A lone arginine stands out among the mostly small or nonpolar residues of a largely helical site on the target, an anti-anti-sigma factor from Cellulomonadaceae. The design is a helical minibinder of 94 residues. All structures and binding outcomes here are computed predictions, with no experiment behind them.

Target sequence: MLIADDVGEPVQTIALHSLEAQTSCALLILEWSIESAMSDEDVASGIAYRPHEDGSLVTLWGEVDAALRTEASEAMTFLVGRHGPVVIDVERVSFIDSAGIAFVLQVYMIGREAGQPVTLRNPTREFEDMLAIIGMDGEIEITRGVTAA

Starting binder sequence: NKFSLFWDFQDRISRRLRKSGNGRGLRAISRVSLIAYWDFFKKGDIEEMREEFEKGLEKLLENGIISEEEVKEILKDFEEFIEDLEEEEEEEAQ

Structure prediction before any mutation:
């Protein structure tokens, strides 16, 4: 049985051949080299997903509003594909509108429907006030990292 | 899905108020729309949601937080959101 006899990376070789017709001038090569040295630039506002232990961590920061639709959709895509507990970290949120709150509620509801624990980590007072207005202040479990230290 | 429709609605009205420079209106409408939508999410009553939203808008208008033109445009966007919600609910019933 020859299942493990992979010839390496034929797909990558094919992709490189597809770029033969590139009008590669020094500018394109230089731009690619500059991008490969890309900075650790922090985005001023965002929504990001990452795996966390056996579950998910969704981090929101800065001004969370409808402008982050793409970031929210990408995070939701990853979230739906993974089981286990969900943590929503909002420590660095400076502003959040109804679109941002709706995203958090959507994450909570998806987790609840799937039987996944969902916790909200380090909400600001303003964030908690928004939750209280809609009656969610007792529905989503809140944790604070400072207390755990 | 229903959260996606609500997100689109929020995006539309937020862009209007941000473009006109009405930051006070933007913050206030966030609360009004969220209260109405969450009531609908809990109870499933579109007419009750409409009453809550319209009542909140009227309060904002009376207090000068939003203009009559803004109310008109926001209500137009809200009615489109309602139509989409009704379509979603009909599909779920099948």

Every change is made in the binder, and each variant is built on and compared with the current lead, the best design so far. The starting design, which cannot be placed reliably on the target, is the first lead.

Changing phenylalanine 3 to tyrosine in helix 1 and leucine 34 to proline in helix 2 likely makes the binder looser. Neither design docks convincingly, so contacts cannot explain the difference. Proline lacks the backbone NH that a helix needs and may distort helix 2. The starting design remains the lead.

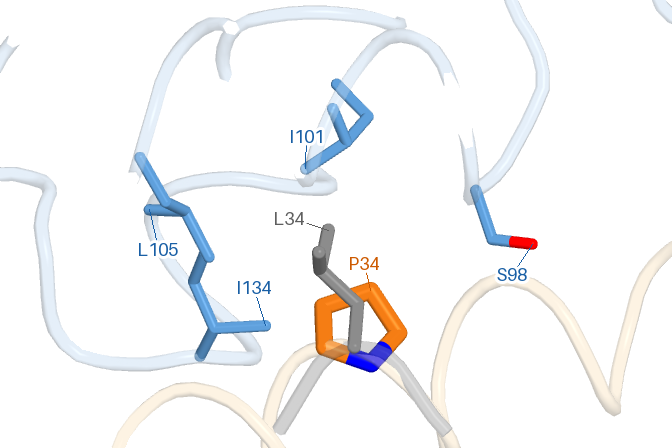
Leucine 34 to proline, with the old binder laid onto the new pose, showing the old side chain in gray, the new in orange, and target Ser98, Ile101, Leu105 and Ile134 in blue. Only one of the repeated predictions is pictured each time, with dashes for its possible hydrogen bonds; the text follows the consensus of the predictions, so the two can differ.

In terms of predicted binding, glutamine 10 to leucine with lysine 55 to glutamate is neither a gain nor a loss. Added hydrophobicity in helix 1 and a reversed charge in helix 3 leave the placement as uncertain as before, and neither is kept.

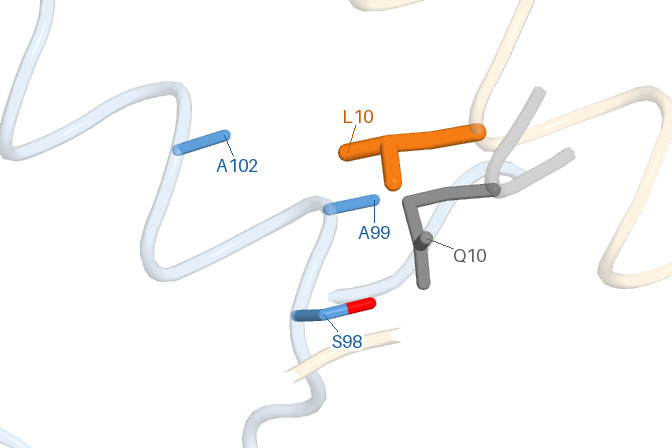
Glutamine 10 to leucine, near target Ser98, Ala99 and Ala102.

The variant with phenylalanine 9 to methionine and phenylalanine 78 to leucine is predicted to bind tighter than the current lead. A credible binding pose now emerges, although neither Met9 in helix 1 nor Leu78 in helix 4 keeps contact with the target. Replacing these rigid rings may help the binder's helices settle together. Both changes are carried forward.

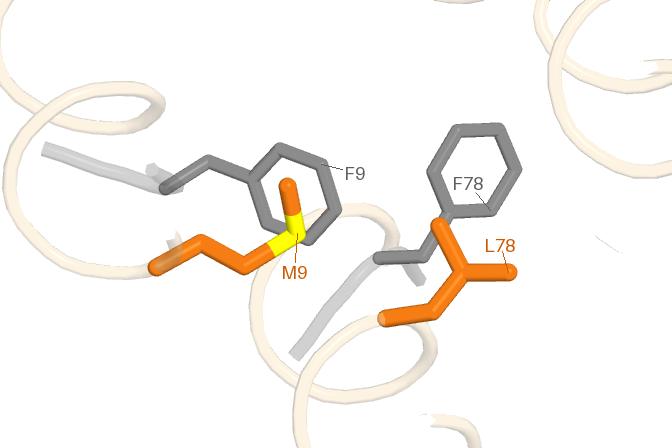
Phenylalanine 9 to methionine and phenylalanine 78 to leucine, with no target residue close enough to draw.

For aspartate 11 to histidine with lysine 42 to arginine, predicted binding is steady. Histidine rests against target Ala66 just as aspartate does, suggesting that this contact needs no negative charge. Position 42, in helix 2, stays clear of the target with either basic side chain. The lead is unchanged.

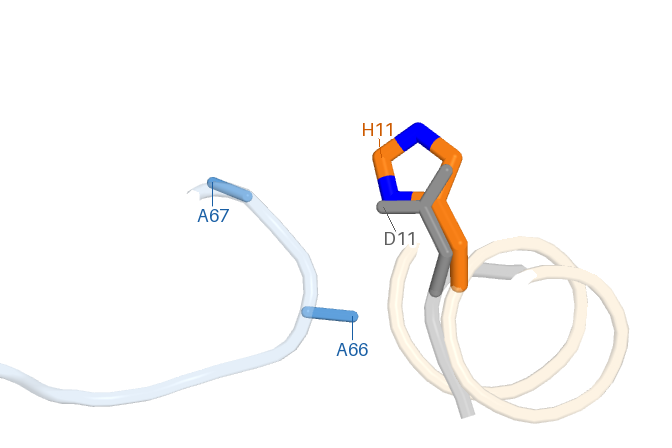
Aspartate 11 to histidine, beside target Ala66 and Ala67.

Phenylalanine 6 to tyrosine with serine 30 to leucine likely makes the binder far looser, and the pair is dropped. In the lead, Phe6 lies on target Ser98 and Ala102, while Ser30 in helix 2 sits against target Asp97 and hydrogen-bonds to the Ser98 backbone. The variant has no dependable pose. Both replacements add bulk near target Ser98, and either could crowd this close approach.

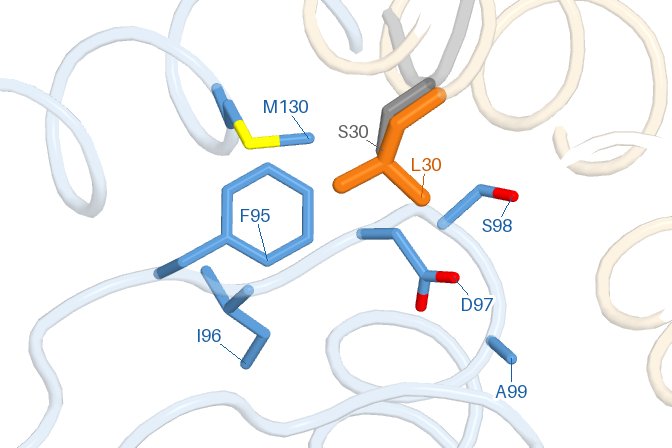
Serine 30 to leucine, laid onto the earlier design's pose, with target Phe95 through Ala99 and Met130.

Arginine 18 to histidine is a step backward in predicted binding and is not kept. Arg18 in helix 1 forms a salt bridge with target Asp65, whereas the variant cannot be docked with confidence. Histidine is shorter and mostly uncharged, so it probably cannot supply that pairing.

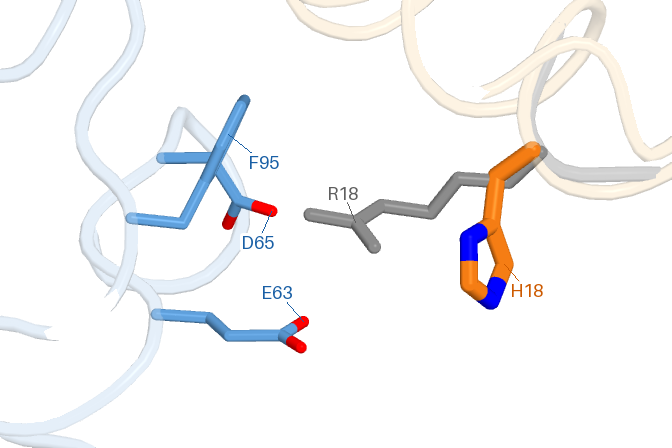
Arginine 18 to histidine, laid onto the earlier design's pose, with target Glu63, Asp65 and Phe95.

The serine 4 to glycine variant and the current lead are expected to bind about equally. Ser4 hydrogen-bonds to target Arg69, and glycine does so through its backbone, which suggests that the hydroxyl is dispensable. Serine stays.

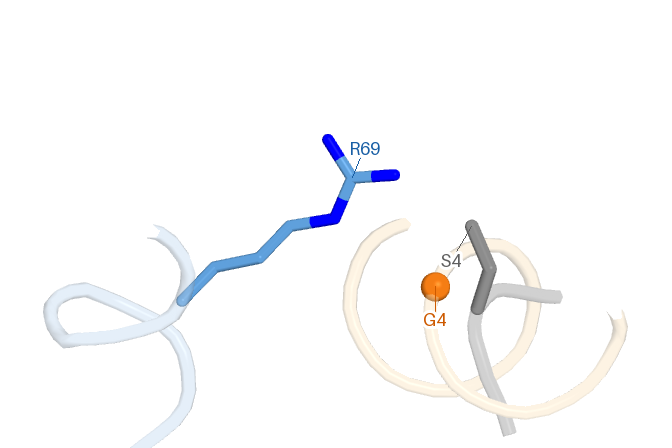
Serine 4 to glycine, beside target Arg69.

For phenylalanine 3 to tryptophan, predicted binding is higher. Phe3 touches target Ala102 and Gln106, while Trp3 keeps Gln106 and reaches Ala72, Ser73, Met76 and Phe103. The larger ring appears to fill the mostly nonpolar space between these target helices more fully. Binder Asp8 also meets target Arg69, although binder Leu34 leaves target Ser98. This variant becomes the lead.

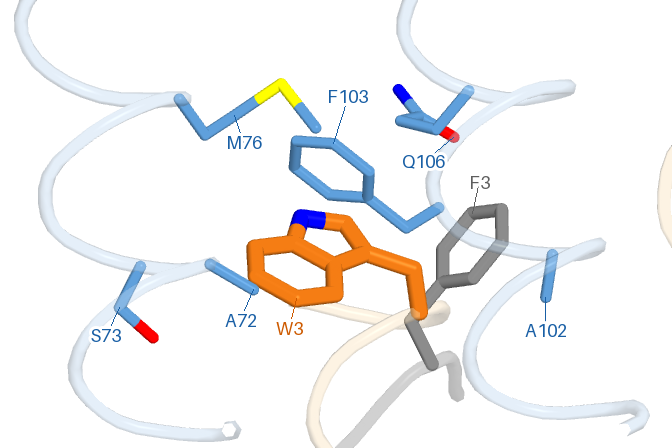
Phenylalanine 3 to tryptophan, among target Ala72, Ser73, Met76, Ala102, Phe103 and Gln106.

Tryptophan 7 to phenylalanine with tyrosine 37 to isoleucine likely loosens binding, and both are set aside. Trp7 nestles among target Asp65, Ala66, Leu68, Arg69, Ala72, Ala99 and Phe103, and Tyr37 in helix 2 covers target Ala102. With the smaller side chains, no reliable pose remains. An underfilled Trp7 pocket is a plausible cause, but the two effects cannot be separated.

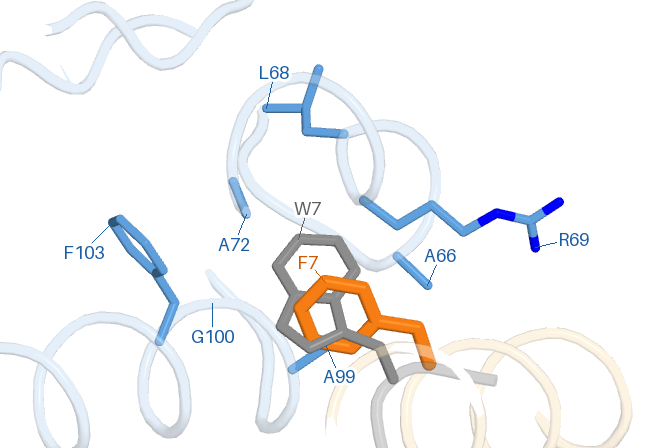
Tryptophan 7 to phenylalanine, among target Ala66, Leu68, Arg69, Ala72, Ala99, Gly100 and Phe103.

Serine 30 to glycine with serine 33 to leucine is a predicted setback, so the lead stands. Both serines hydrogen-bond to target Ser98, whereas Gly30 only grazes it and Leu33 makes no lasting contact. Binder Leu34 and Ile35 gain packing, but in helix 1 Phe6 loses target Ser98, Trp7 loses target Phe103 and Asp8 loses target Arg69. Helix 2 may be settling at the expense of helix 1.

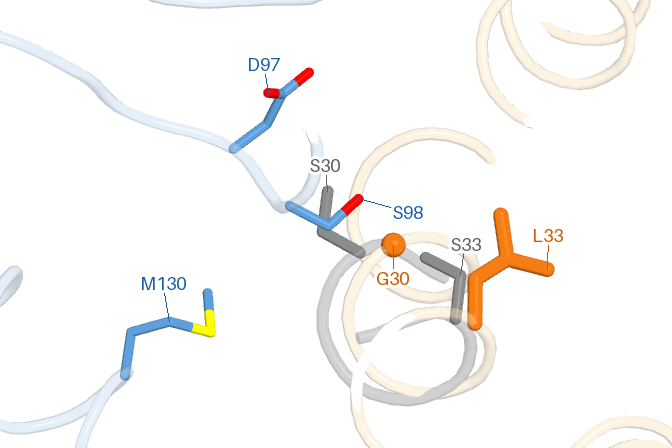
Serine 30 to glycine and serine 33 to leucine, near target Asp97, Ser98 and Met130.

The variant with phenylalanine 6 to glutamine and tryptophan 7 to phenylalanine is predicted to bind more weakly and is discarded. The lead's Phe6 covers target Ser98, Ala99 and Ala102, next to the pocket holding Trp7, but the variant finds no convincing placement. A polar amide and a smaller ring probably cover this surface poorly, although neither is tested alone.

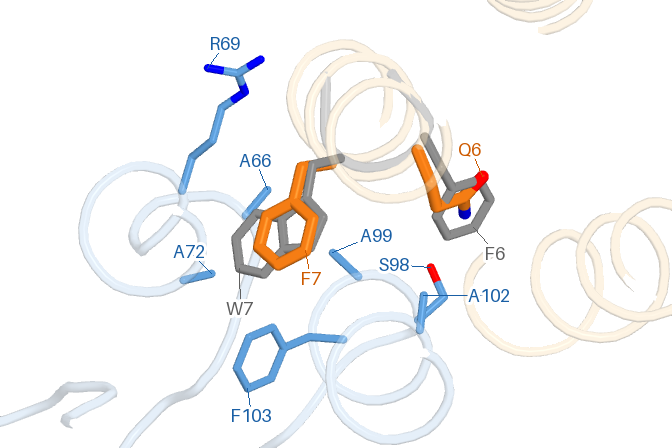
Tryptophan 7 to phenylalanine and phenylalanine 6 to glutamine, laid onto the earlier design's pose, with target Ala66, Arg69, Ala72, Ser98, Ala99, Ala102 and Phe103.

For arginine 31 to lysine with phenylalanine 41 to valine, both in helix 2, predicted binding rises. Lysine lies against target Ile133 as arginine does. Phe41 packs against target Gln106 and Met109, while valine only brushes Met109. Binder Ser30 adds a hydrogen bond to target Ser98, and binder Asp8 loses target Arg69. These contacts do not clearly explain the gain. Both changes enter the lead.

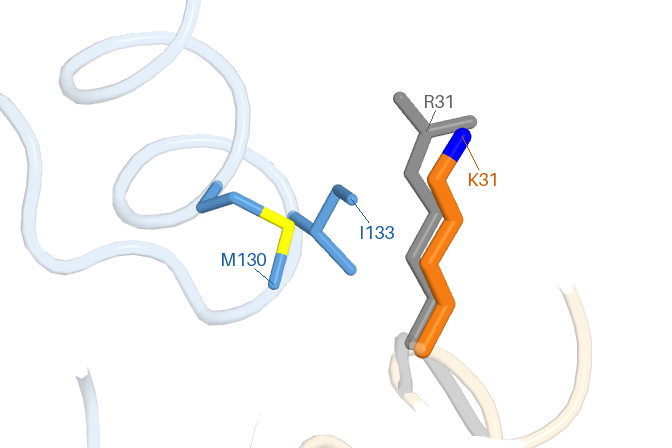
Arginine 31 to lysine, beside target Met130 and Ile133.

Serine 30 to threonine with valine 41 to glutamate likely makes the binder much looser, and neither is retained. The lead's hydrogen bonds from Ser30 to target Ser98 and its light touch of Val41 on target Met109 give way to an uncertain pose. Threonine's extra methyl may crowd a tight spot, or glutamate's charge may suit the nonpolar methionine poorly.

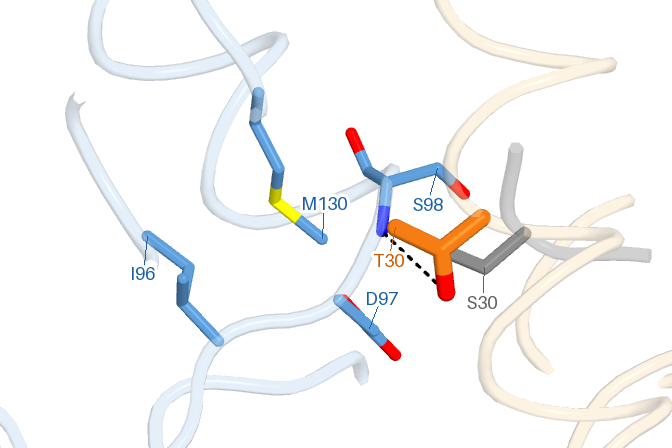
Serine 30 to threonine, near target Ile96, Asp97, Ser98 and Met130.

In terms of predicted binding, serine 30 to glycine alone is an improvement, and it is carried forward. Glycine barely reaches target Ser98, so the serine's hydrogen bonds go. Binder Ser33 also loses its bond to that residue and binder Tyr37 leaves target Ala102, while binder Lys31 gains target Met130. Room at position 30 may matter more than a hydroxyl. The earlier setback with glycine could therefore reflect Leu33, although the lead has since changed.

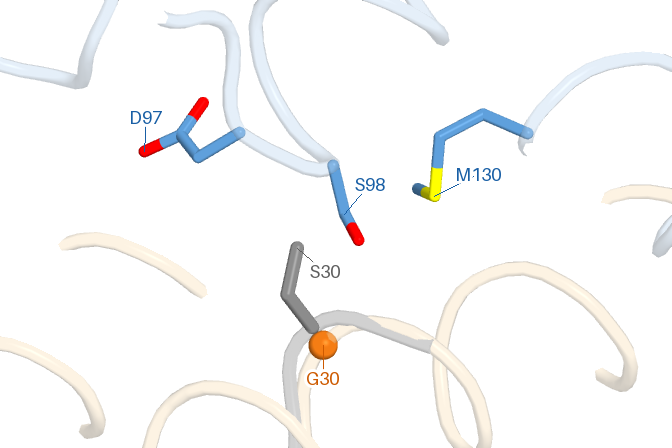
Serine 30 to glycine, near target Asp97, Ser98 and Met130.

The variant with serine 4 to aspartate and tryptophan 38 to methionine is predicted to bind far more weakly and is dropped. Asp4 only skims target Arg69, as serine does, along with target Ser73. Trp38 in helix 2 spans target Leu105, Met109, Ile134 and Met136, and methionine misses Ile134. Binder Trp3 also slides from target Ala72, Ser73 and Met76 to Ala102 and Leu105, suggesting a shift across the interface.

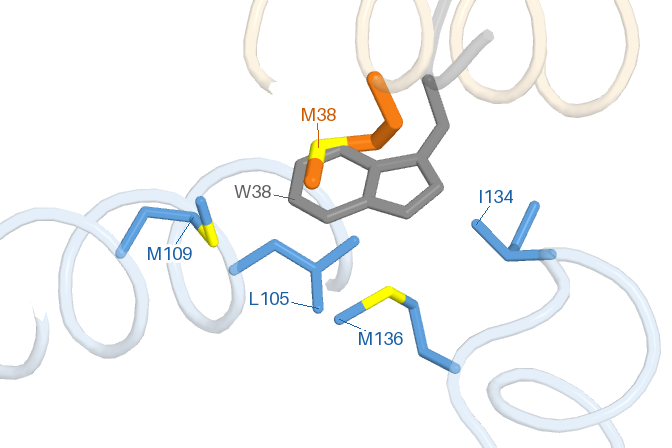
Tryptophan 38 to methionine, among target Leu105, Met109, Ile134 and Met136.

For isoleucine 35 to valine, predicted binding is lower. Ile35 in helix 2 packs against target Ile133, whereas valine only grazes Ile133 and Ile134. One carbon fewer seems to leave it short of this hydrophobic edge, and isoleucine stays.

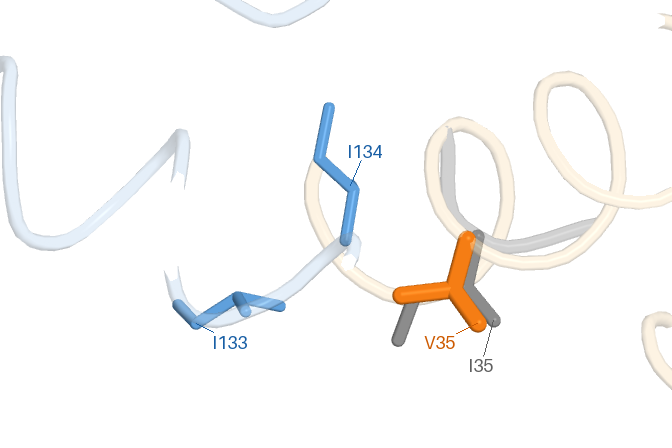
Isoleucine 35 to valine, beside target Ile133 and Ile134.

Tryptophan 38 to methionine on its own likely makes the binder far looser. Methionine keeps target Leu105 and Ile134 but loses Met109 and Met136, while binder Leu34 picks up target Ala102. A narrow, flexible chain apparently cannot cover the patch that the broad indole ring spans, which could also account for the preceding loss with Met38. Tryptophan is retained.

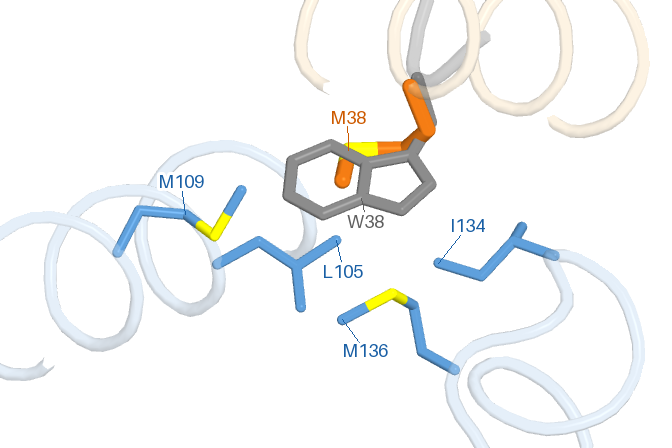
Tryptophan 38 to methionine, with target Leu105, Met109, Ile134 and Met136.

Lysine 42 to glutamine is a gain in predicted binding and is kept. Lys42 just brushes target Ile134, glutamine makes no persistent contact, and binder Lys31 loses target Met130. The contacts do not explain the result, although removing a charge beside a hydrophobic patch may help.

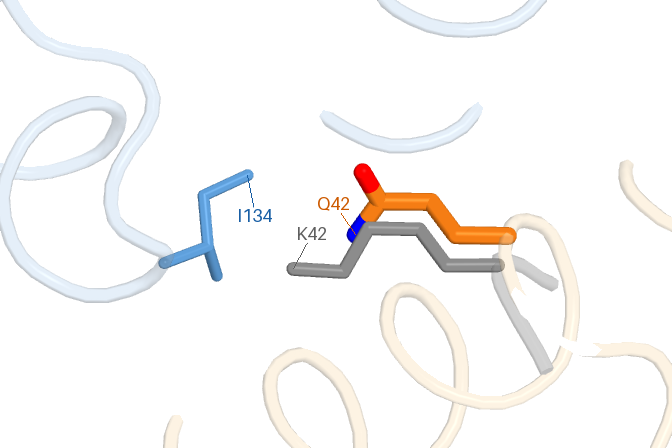
Lysine 42 to glutamine, near target Ile134.

This last variant is the best design overall, with a confidently modelled interface and far better predicted binding than the start. It carries Trp3, Met9, Gly30, Lys31, Val41, Gln42 and Leu78.

Final binder sequence: NKWSLFWDMQDRISRRLRKSGNGRGLRAIGKVSLIAYWDFVQKGDIEEMREEFEKGLEKLLENGIISEEEVKEILKDLEEFIEDLEEEEEEEAQ

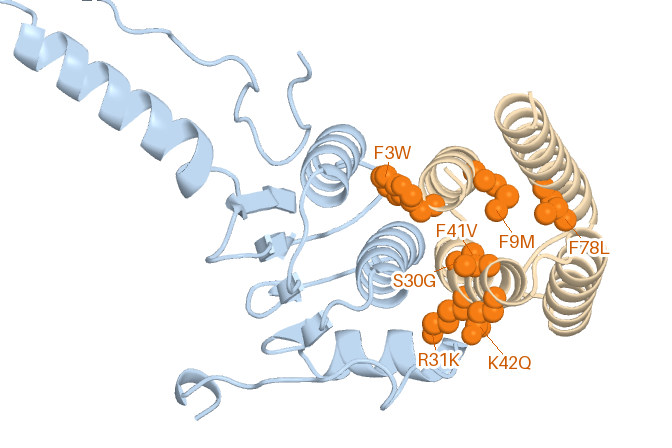
The whole final complex, with the target in pale blue, the binder in pale orange and side chains that differ from the start as orange spheres.

The predictions favor large aromatic side chains on binder helices 1 and 2. Trp3 fills the space by target Met76 and Phe103, and Trp38 spans target Leu105, Met109, Ile134 and Met136; single changes support both. Trp7 occupies the pocket by target Leu68 and Phe103 and hydrogen-bonds to the Ala66 backbone, while Phe6 and Tyr37 cover target Ala102, though these binder positions are varied only in paired changes. Binder Leu34 and Ile35 add aliphatic packing around target Ile101, Ile133 and Ile134.

Position 30 does best as glycine, whose backbone hydrogen-bonds to target Ser98 in the final model. At the rim, binder Asp8 forms a salt bridge with target Arg69, and binder Arg18 is preferred over histidine, although its bridge to target Asp65 is not seen in the final model. The predictions argue against shrinking the tryptophans or Ile35 and, less directly, against bulk at position 30 or proline within helix 2.